Scientist: The target is an addiction module antitoxin from Campylobacterales: MLDIYYENSFKADYKKLVKQGFDIDLLSTAIEYLINKIELPKKYKNHSLTGSFKGYFDCHLKPDCVLIYKIENNTLYLVRIGSHSNLFKSYK

The starting nanobody, numbered sequentially rather than by an antibody scheme, is: QLQLVESGGGLVQAGGSMRLSCAASGSISTSNMGWHRQAPGKQRELVAAIEFFMTNYDDSVKGRFTISRDNTKNTVYLQMNSLKVEDTAVYYCARRTSGRSGPYYWGQGTQVTVSS

In silico complex, binder last:
């Protein structure tokens, strides 16, 4: 089972979503798949990112909420969470 | 069903320290876990909670109590330092089902008695 590391960017994103009433079960379910090394179901549209984000993944917790993560050294790094438009503004 | 079993309670002198443990029968990695306490004749009150990376404490225990968890052992801890007679209560481990609006699942409780 993978260890979990929460990046500071994820912590800030998460706090905002919780104030907005985000359903934390959506995140919990995805994390359980990932830490147990079980392939995410197709509905998550999990895919690797390219370019400067090579090694990172994008998965959809719901239509307008994505989780950006990577797995390295037996650790799940939670990097970003939020709306697709807000997260990808910074990837210009 | 998820089961929660508290241990580590007992008698301790004021100013002393004690660590409570809560063993869960299943994964707690993504659960909202907490410690509550109930003194005689009083309502059950939140002491400390942990959800992912976030911790929350009642003002009366800030700086003295620390909640933590070991996901590999499915165990939540409450480290209690600088204990006061007012900390005397039955301490309950709690798991909240998701959404922060779900019901609590409770352990059986462990008695903590602080003597002067």

Where do they meet?

Colleague: On a mostly helical surface. The binder's CDR2 covers a largely hydrophobic patch around target Tyr6 and Tyr14, while CDR1 and CDR3 reach the target's polar Asp25, Ser28 and Glu32. All structures and outcomes here are computed, not measured.

Scientist: Binder Met54, in CDR2, rests against target Tyr14 and Lys15. Is M54W a predicted upgrade for binding?

Colleague: No, a downgrade. The candidate cannot be placed reliably; perhaps a rigid indole fits poorly where flexible methionine can bend.

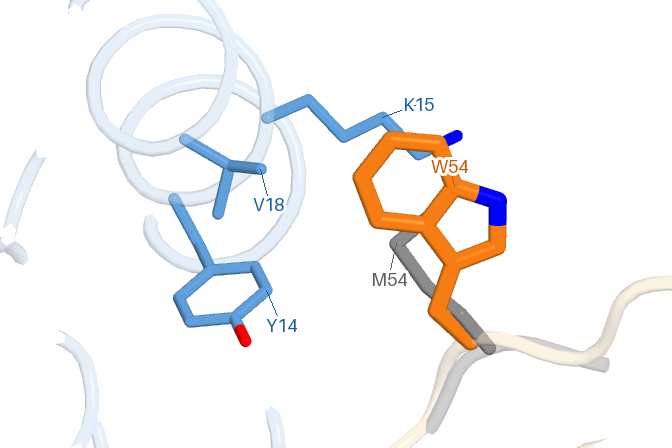
M54W near target Tyr14, Lys15 and Val18, with the old side chain gray, the new one orange and target residues blue. The close-ups each come from a single predicted structure, whose polar contacts are dashed; some don't hold up in repeat predictions, and the text doesn't count them.

Scientist: Also in CDR2, Glu51 touches target Ile24, and Phe52 meets Tyr6, Tyr14, Leu27 and Ile31. Does E51I with F52L make a weaker or stronger partner?

Colleague: Far weaker, the prediction suggests. No dependable arrangement emerges, and neither swap can be blamed alone.

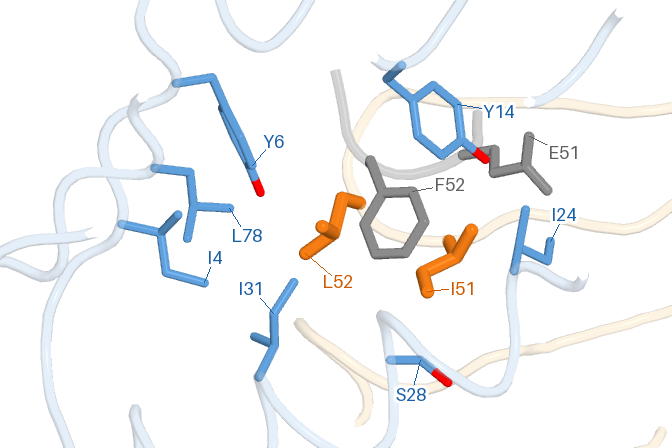
E51I and F52L amid target residues including Tyr6, Tyr14, Ile24 and Ile31.

Scientist: Ser29 in CDR1 grazes target Met1, Glu32 and Ile35, while Phe53 in CDR2 nestles among Tyr6, Phe10, Lys11, Tyr14 and Lys15. Would you keep S29G with F53G?

Colleague: Drop it; predicted binding suffers badly. The placement is uncertain, but losing the ring probably empties a pocket, and both glycines may loosen their loops.

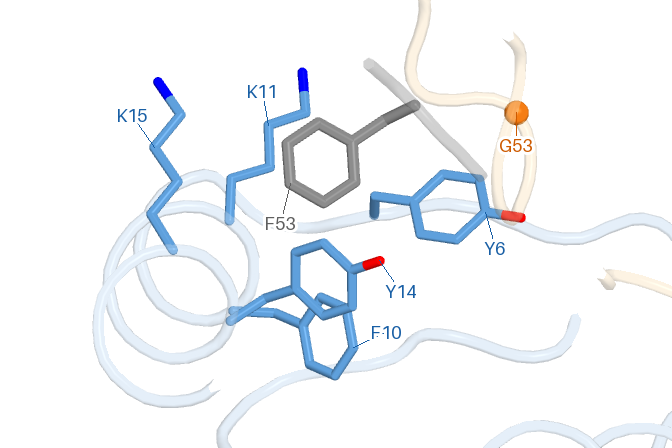
F53G beside target Tyr6, Phe10, Lys11, Tyr14 and Lys15.

Scientist: Ser98 in CDR3 hydrogen-bonds to target Asp25. Is S98K, paired with F52L on the hydrophobic patch, an upgrade?

Colleague: No, it's modelled as a sideways move, so the start remains the current lead. Leu52 keeps target Tyr6 and Tyr14 but trades Leu27 and Ile31 for Ile24. Lys98 only brushes Asp25 and Thr29, and binder Met54 leaves Lys15. The swaps may each be neutral or may offset one another.

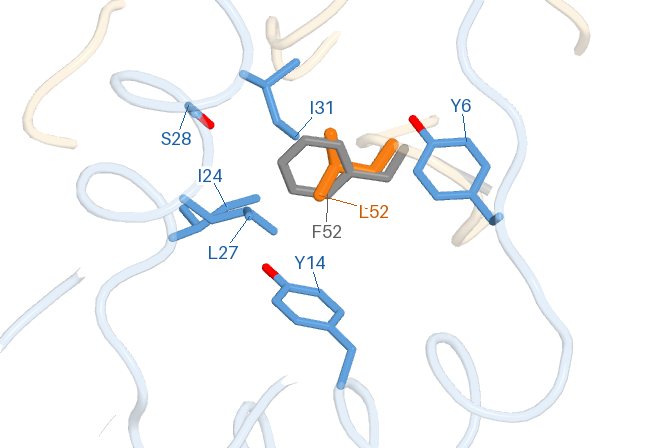
F52L with target Tyr6, Tyr14, Ile24, Leu27, Ser28 and Ile31.

Scientist: Arg100 in CDR3 just reaches target Val18. Is the R100F candidate weaker or stronger?

Colleague: Weaker, by prediction. It has no trustworthy placement, and arginine's faint contact doesn't explain the loss.

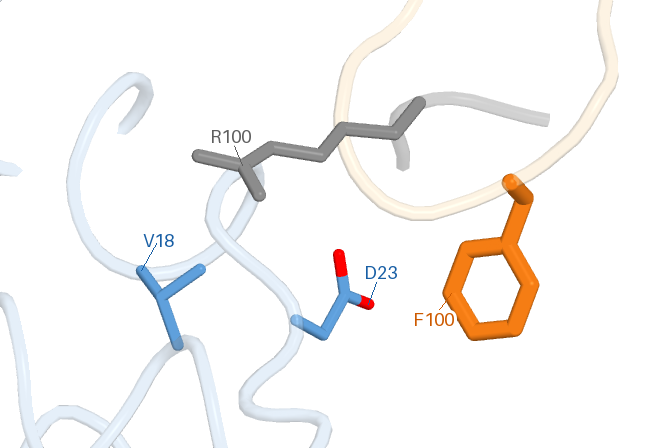
R100F laid onto the earlier design's pose, near target Val18 and Asp23.

Scientist: Thr30 in CDR1 lies against target Ile31 and hydrogen-bonds to Glu32 and, through its backbone, Ser28. Would you keep T30V together with E51Y, beside target Ile24?

Colleague: Drop it; computed binding falls steeply, and the geometry is unresolved. Valine lacks threonine's hydroxyl and tyrosine adds bulk, so either could be responsible.

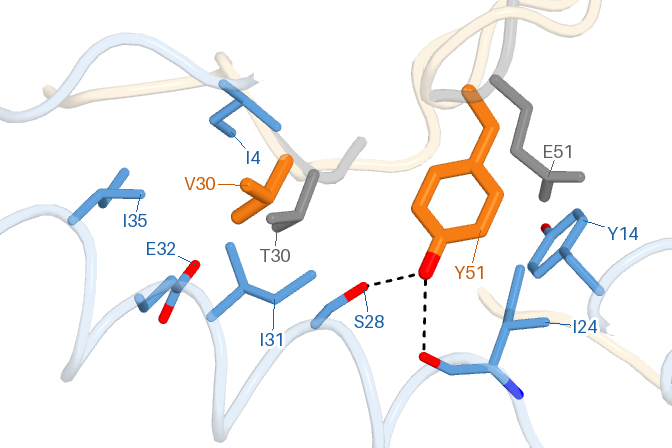
T30V and E51Y near target residues including Ile24, Ser28, Ile31 and Glu32.

Scientist: Binder Phe53 has target Lys11 and Lys15 beside its aromatic neighbours. Is F53E an upgrade?

Colleague: No, it's a large predicted downgrade, with no convincing fit. The pocket likely suits a nonpolar ring more than a charge, despite those lysines.

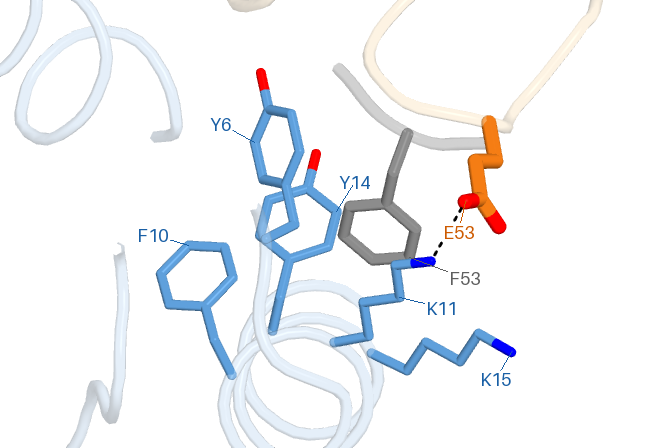
F53E among target Tyr6, Phe10, Lys11, Tyr14 and Lys15.

Scientist: Binder Ser29 skims target Met1, Glu32 and Ile35, and binder Ser98 bonds to Asp25. Is S29A with S98R weaker or stronger?

Colleague: Far stronger in the prediction, and it becomes the current lead. Arg98 lies along target Asp25 and forms a salt bridge with it, while Ala29 lightly touches Ile4, Glu32 and Ile35. Charge pairing plausibly helps, though this candidate doesn't separate the swaps.

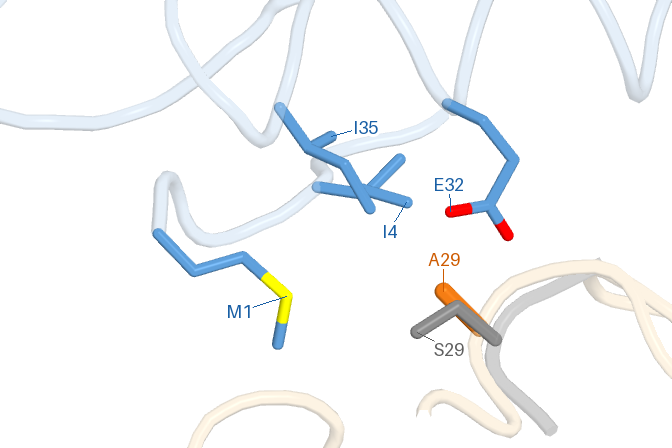
S29A near target Met1, Ile4, Glu32 and Ile35.

Scientist: Neither Ser31 in CDR1 nor Pro103 in CDR3 touches the target consistently. Would you keep S31Y with P103S?

Colleague: Keep it; predicted binding improves, and both swaps join the current lead. Neither new residue makes lasting contact, but binder Thr30 regains the backbone hydrogen bond to target Ser28 seen at the start, and binder Gly99 gains one to Asp25. The effect may come through loop shape.

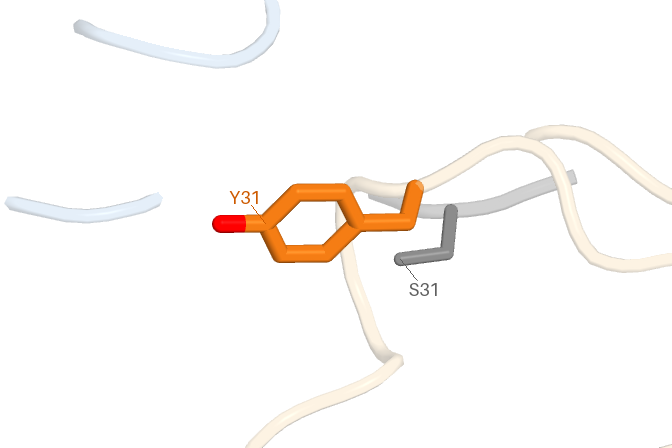
S31Y, with no target residue close enough to draw.

Scientist: Binder Arg98 still rests on target Asp25, but its salt bridge now goes to Glu32. Is R98H, with F53A in the aromatic pocket, an upgrade?

Colleague: No, a steep computed downgrade. Ala53 retains only target Tyr6 and Lys11, His98 meets Ser28 with no salt bridge, and binder Ser27 loses a hydrogen bond to Glu32. Both replacements seem too short for their sites.

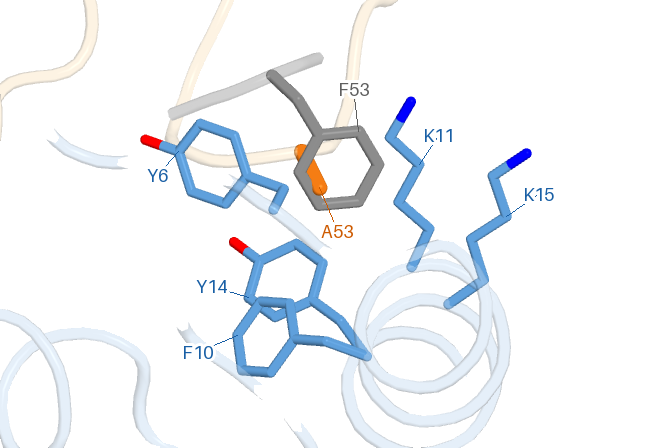
F53A facing target Tyr6, Phe10, Lys11, Tyr14 and Lys15.

Scientist: R98P replaces that same arginine, and M54E the methionine against target Tyr14 and Lys15. Is the pair weaker or stronger?

Colleague: Much weaker, as modelled. Glu54 hardly reaches those two residues, and Pro98 merely grazes Asp25. Lost nonpolar contact, lost charge pairing and a constrained backbone could all contribute.

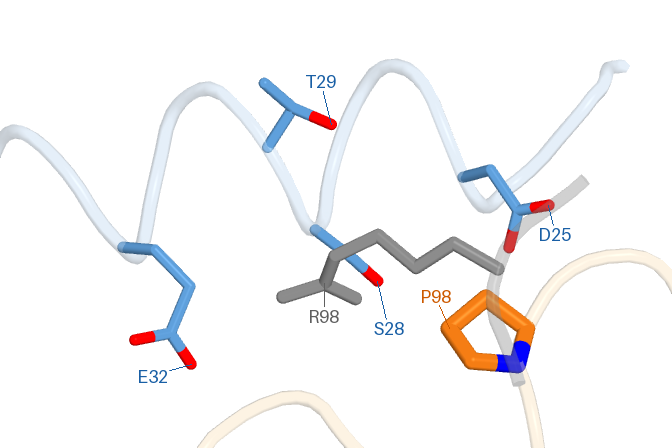
R98P beside target Asp25, Ser28, Thr29 and Glu32.

Scientist: Gly99 in CDR3 bonds through its backbone to target Asp25. Would you keep G99L or drop it?

Colleague: Drop it; binding is expected to suffer. Leu99 makes no persistent contact, so glycine's flexibility may be what lets the backbone reach Asp25.

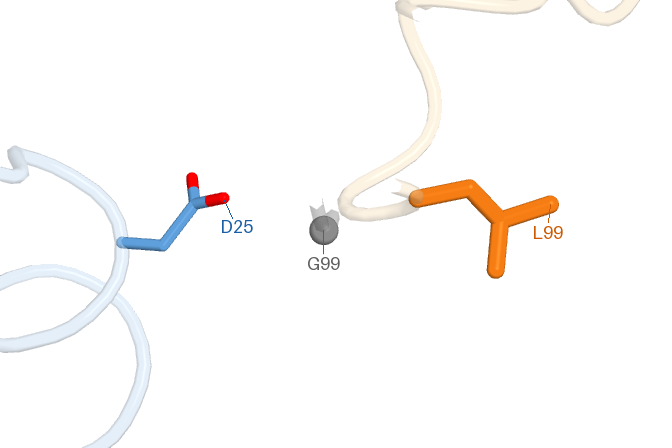
G99L near target Asp25.

Scientist: Binder Thr30 sits against target Ser28, Ile31 and Glu32. Is T30N an upgrade?

Colleague: No, it's a major downgrade in predicted binding. Asn30 touches Ile31 and bonds to Ser28's backbone, but the hydrogen bonds from binder positions 27 and 30 to Glu32 disappear. Polarity alone apparently isn't enough.

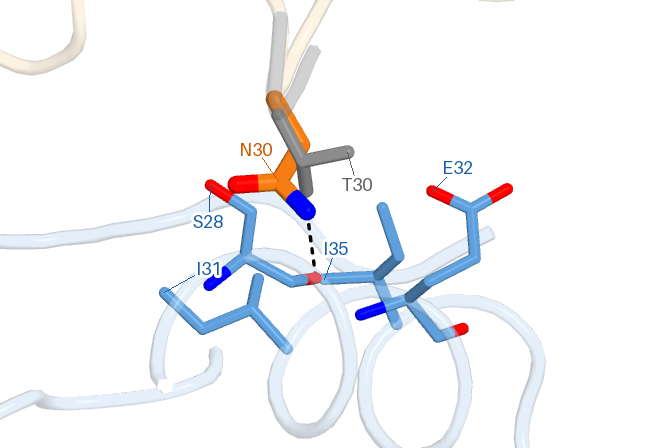
T30N with target Ser28, Ile31, Glu32 and Ile35.

Scientist: Binder Phe52 now spans target Tyr6, Tyr14, Ile24, Leu27, Ser28 and Ile31, while Arg98 pairs with Glu32. Is F52L with R98S weaker or stronger?

Colleague: Far weaker, it appears from the prediction. Leu52 holds only the tyrosines, and Ser98 scarcely meets Asp25. Since F52L is tolerated alongside S98K, losing arginine may matter more, but the backgrounds differ.

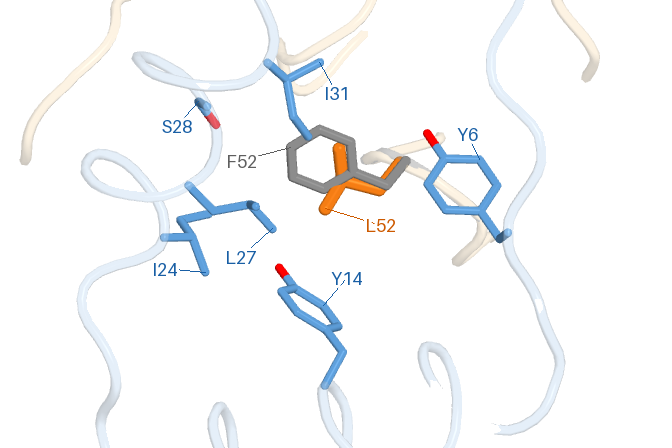
F52L against target Tyr6, Tyr14, Ile24, Leu27, Ser28 and Ile31.

Scientist: Would you keep T30I, replacing the threonine that bonds to target Ser28 and Glu32?

Colleague: Drop it; modelled binding suffers greatly. Ile30 touches target Ile31 and Glu32 but makes neither hydrogen bond, and binder Ser27 loses its own to Glu32. Taken with T30N, this suggests that threonine's compact shape and hydroxyl suit the site.

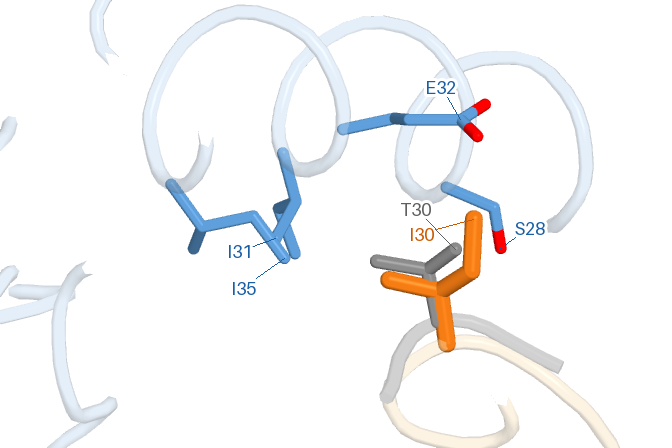
T30I beside target Ser28, Ile31, Glu32 and Ile35.

Scientist: In the current lead, binder Glu51 only brushes target Tyr14 and Ile24. Is E51Q an upgrade?

Colleague: Yes, it's a predicted upgrade, and it carries forward. Gln51 hydrogen-bonds to target Ser28, and binder Ala29 settles against Met1, although binder Ser27 loses its bond to Glu32 and Phe52 leaves Ile24. A neutral amide can donate a hydrogen bond and probably suits this acidic neighbourhood better than another negative charge.

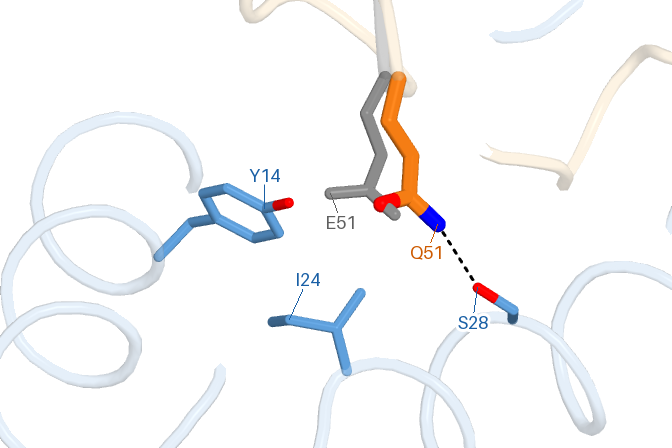
E51Q near target Tyr14, Ile24 and Ser28.

Scientist: Which candidate ranks best overall?

Colleague: That one, carrying S29A, S31Y, E51Q, S98R and P103S. Its interface is confidently modelled, and its predicted binding is far better than the start's: QLQLVESGGGLVQAGGSMRLSCAASGSIATYNMGWHRQAPGKQRELVAAIQFFMTNYDDSVKGRFTISRDNTKNTVYLQMNSLKVEDTAVYYCARRTRGRSGSYYWGQGTQVTVSS

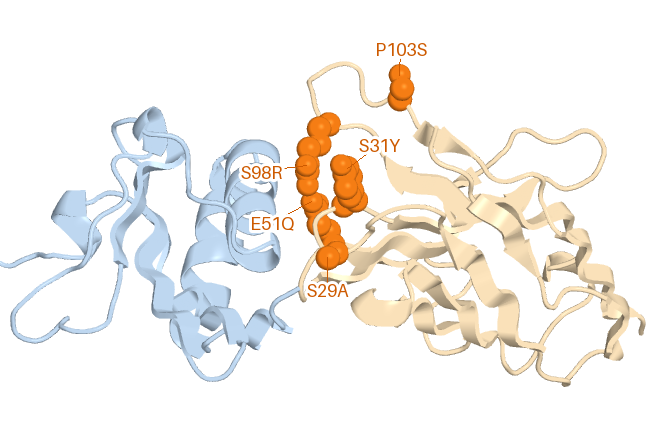
The final complex, with the target pale blue, the binder pale orange and side chains that differ from the start as orange spheres.

Scientist: So what does this target want from a binder?

Colleague: The predictions favor a hydrophobic CDR2, with Phe53 in the pocket lined by target Tyr6, Phe10 and Tyr14, flexible Met54 alongside, and Phe52 reaching Leu27 and Ile31, though that last ring's contribution is never isolated. On the polar side, they favor binder Thr30 bonding to target Ser28 and Glu32, neutral Gln51 at Ser28, long, positive Arg98 by Asp25 and Glu32, and Gly99 offering its backbone to Asp25. Loop residues outside the contact surface can matter too.

They disfavor small or acidic residues at binder position 53, tryptophan at 54, larger replacements for Thr30, short ones for Arg98, and bulky hydrophobic side chains at 99 or 100.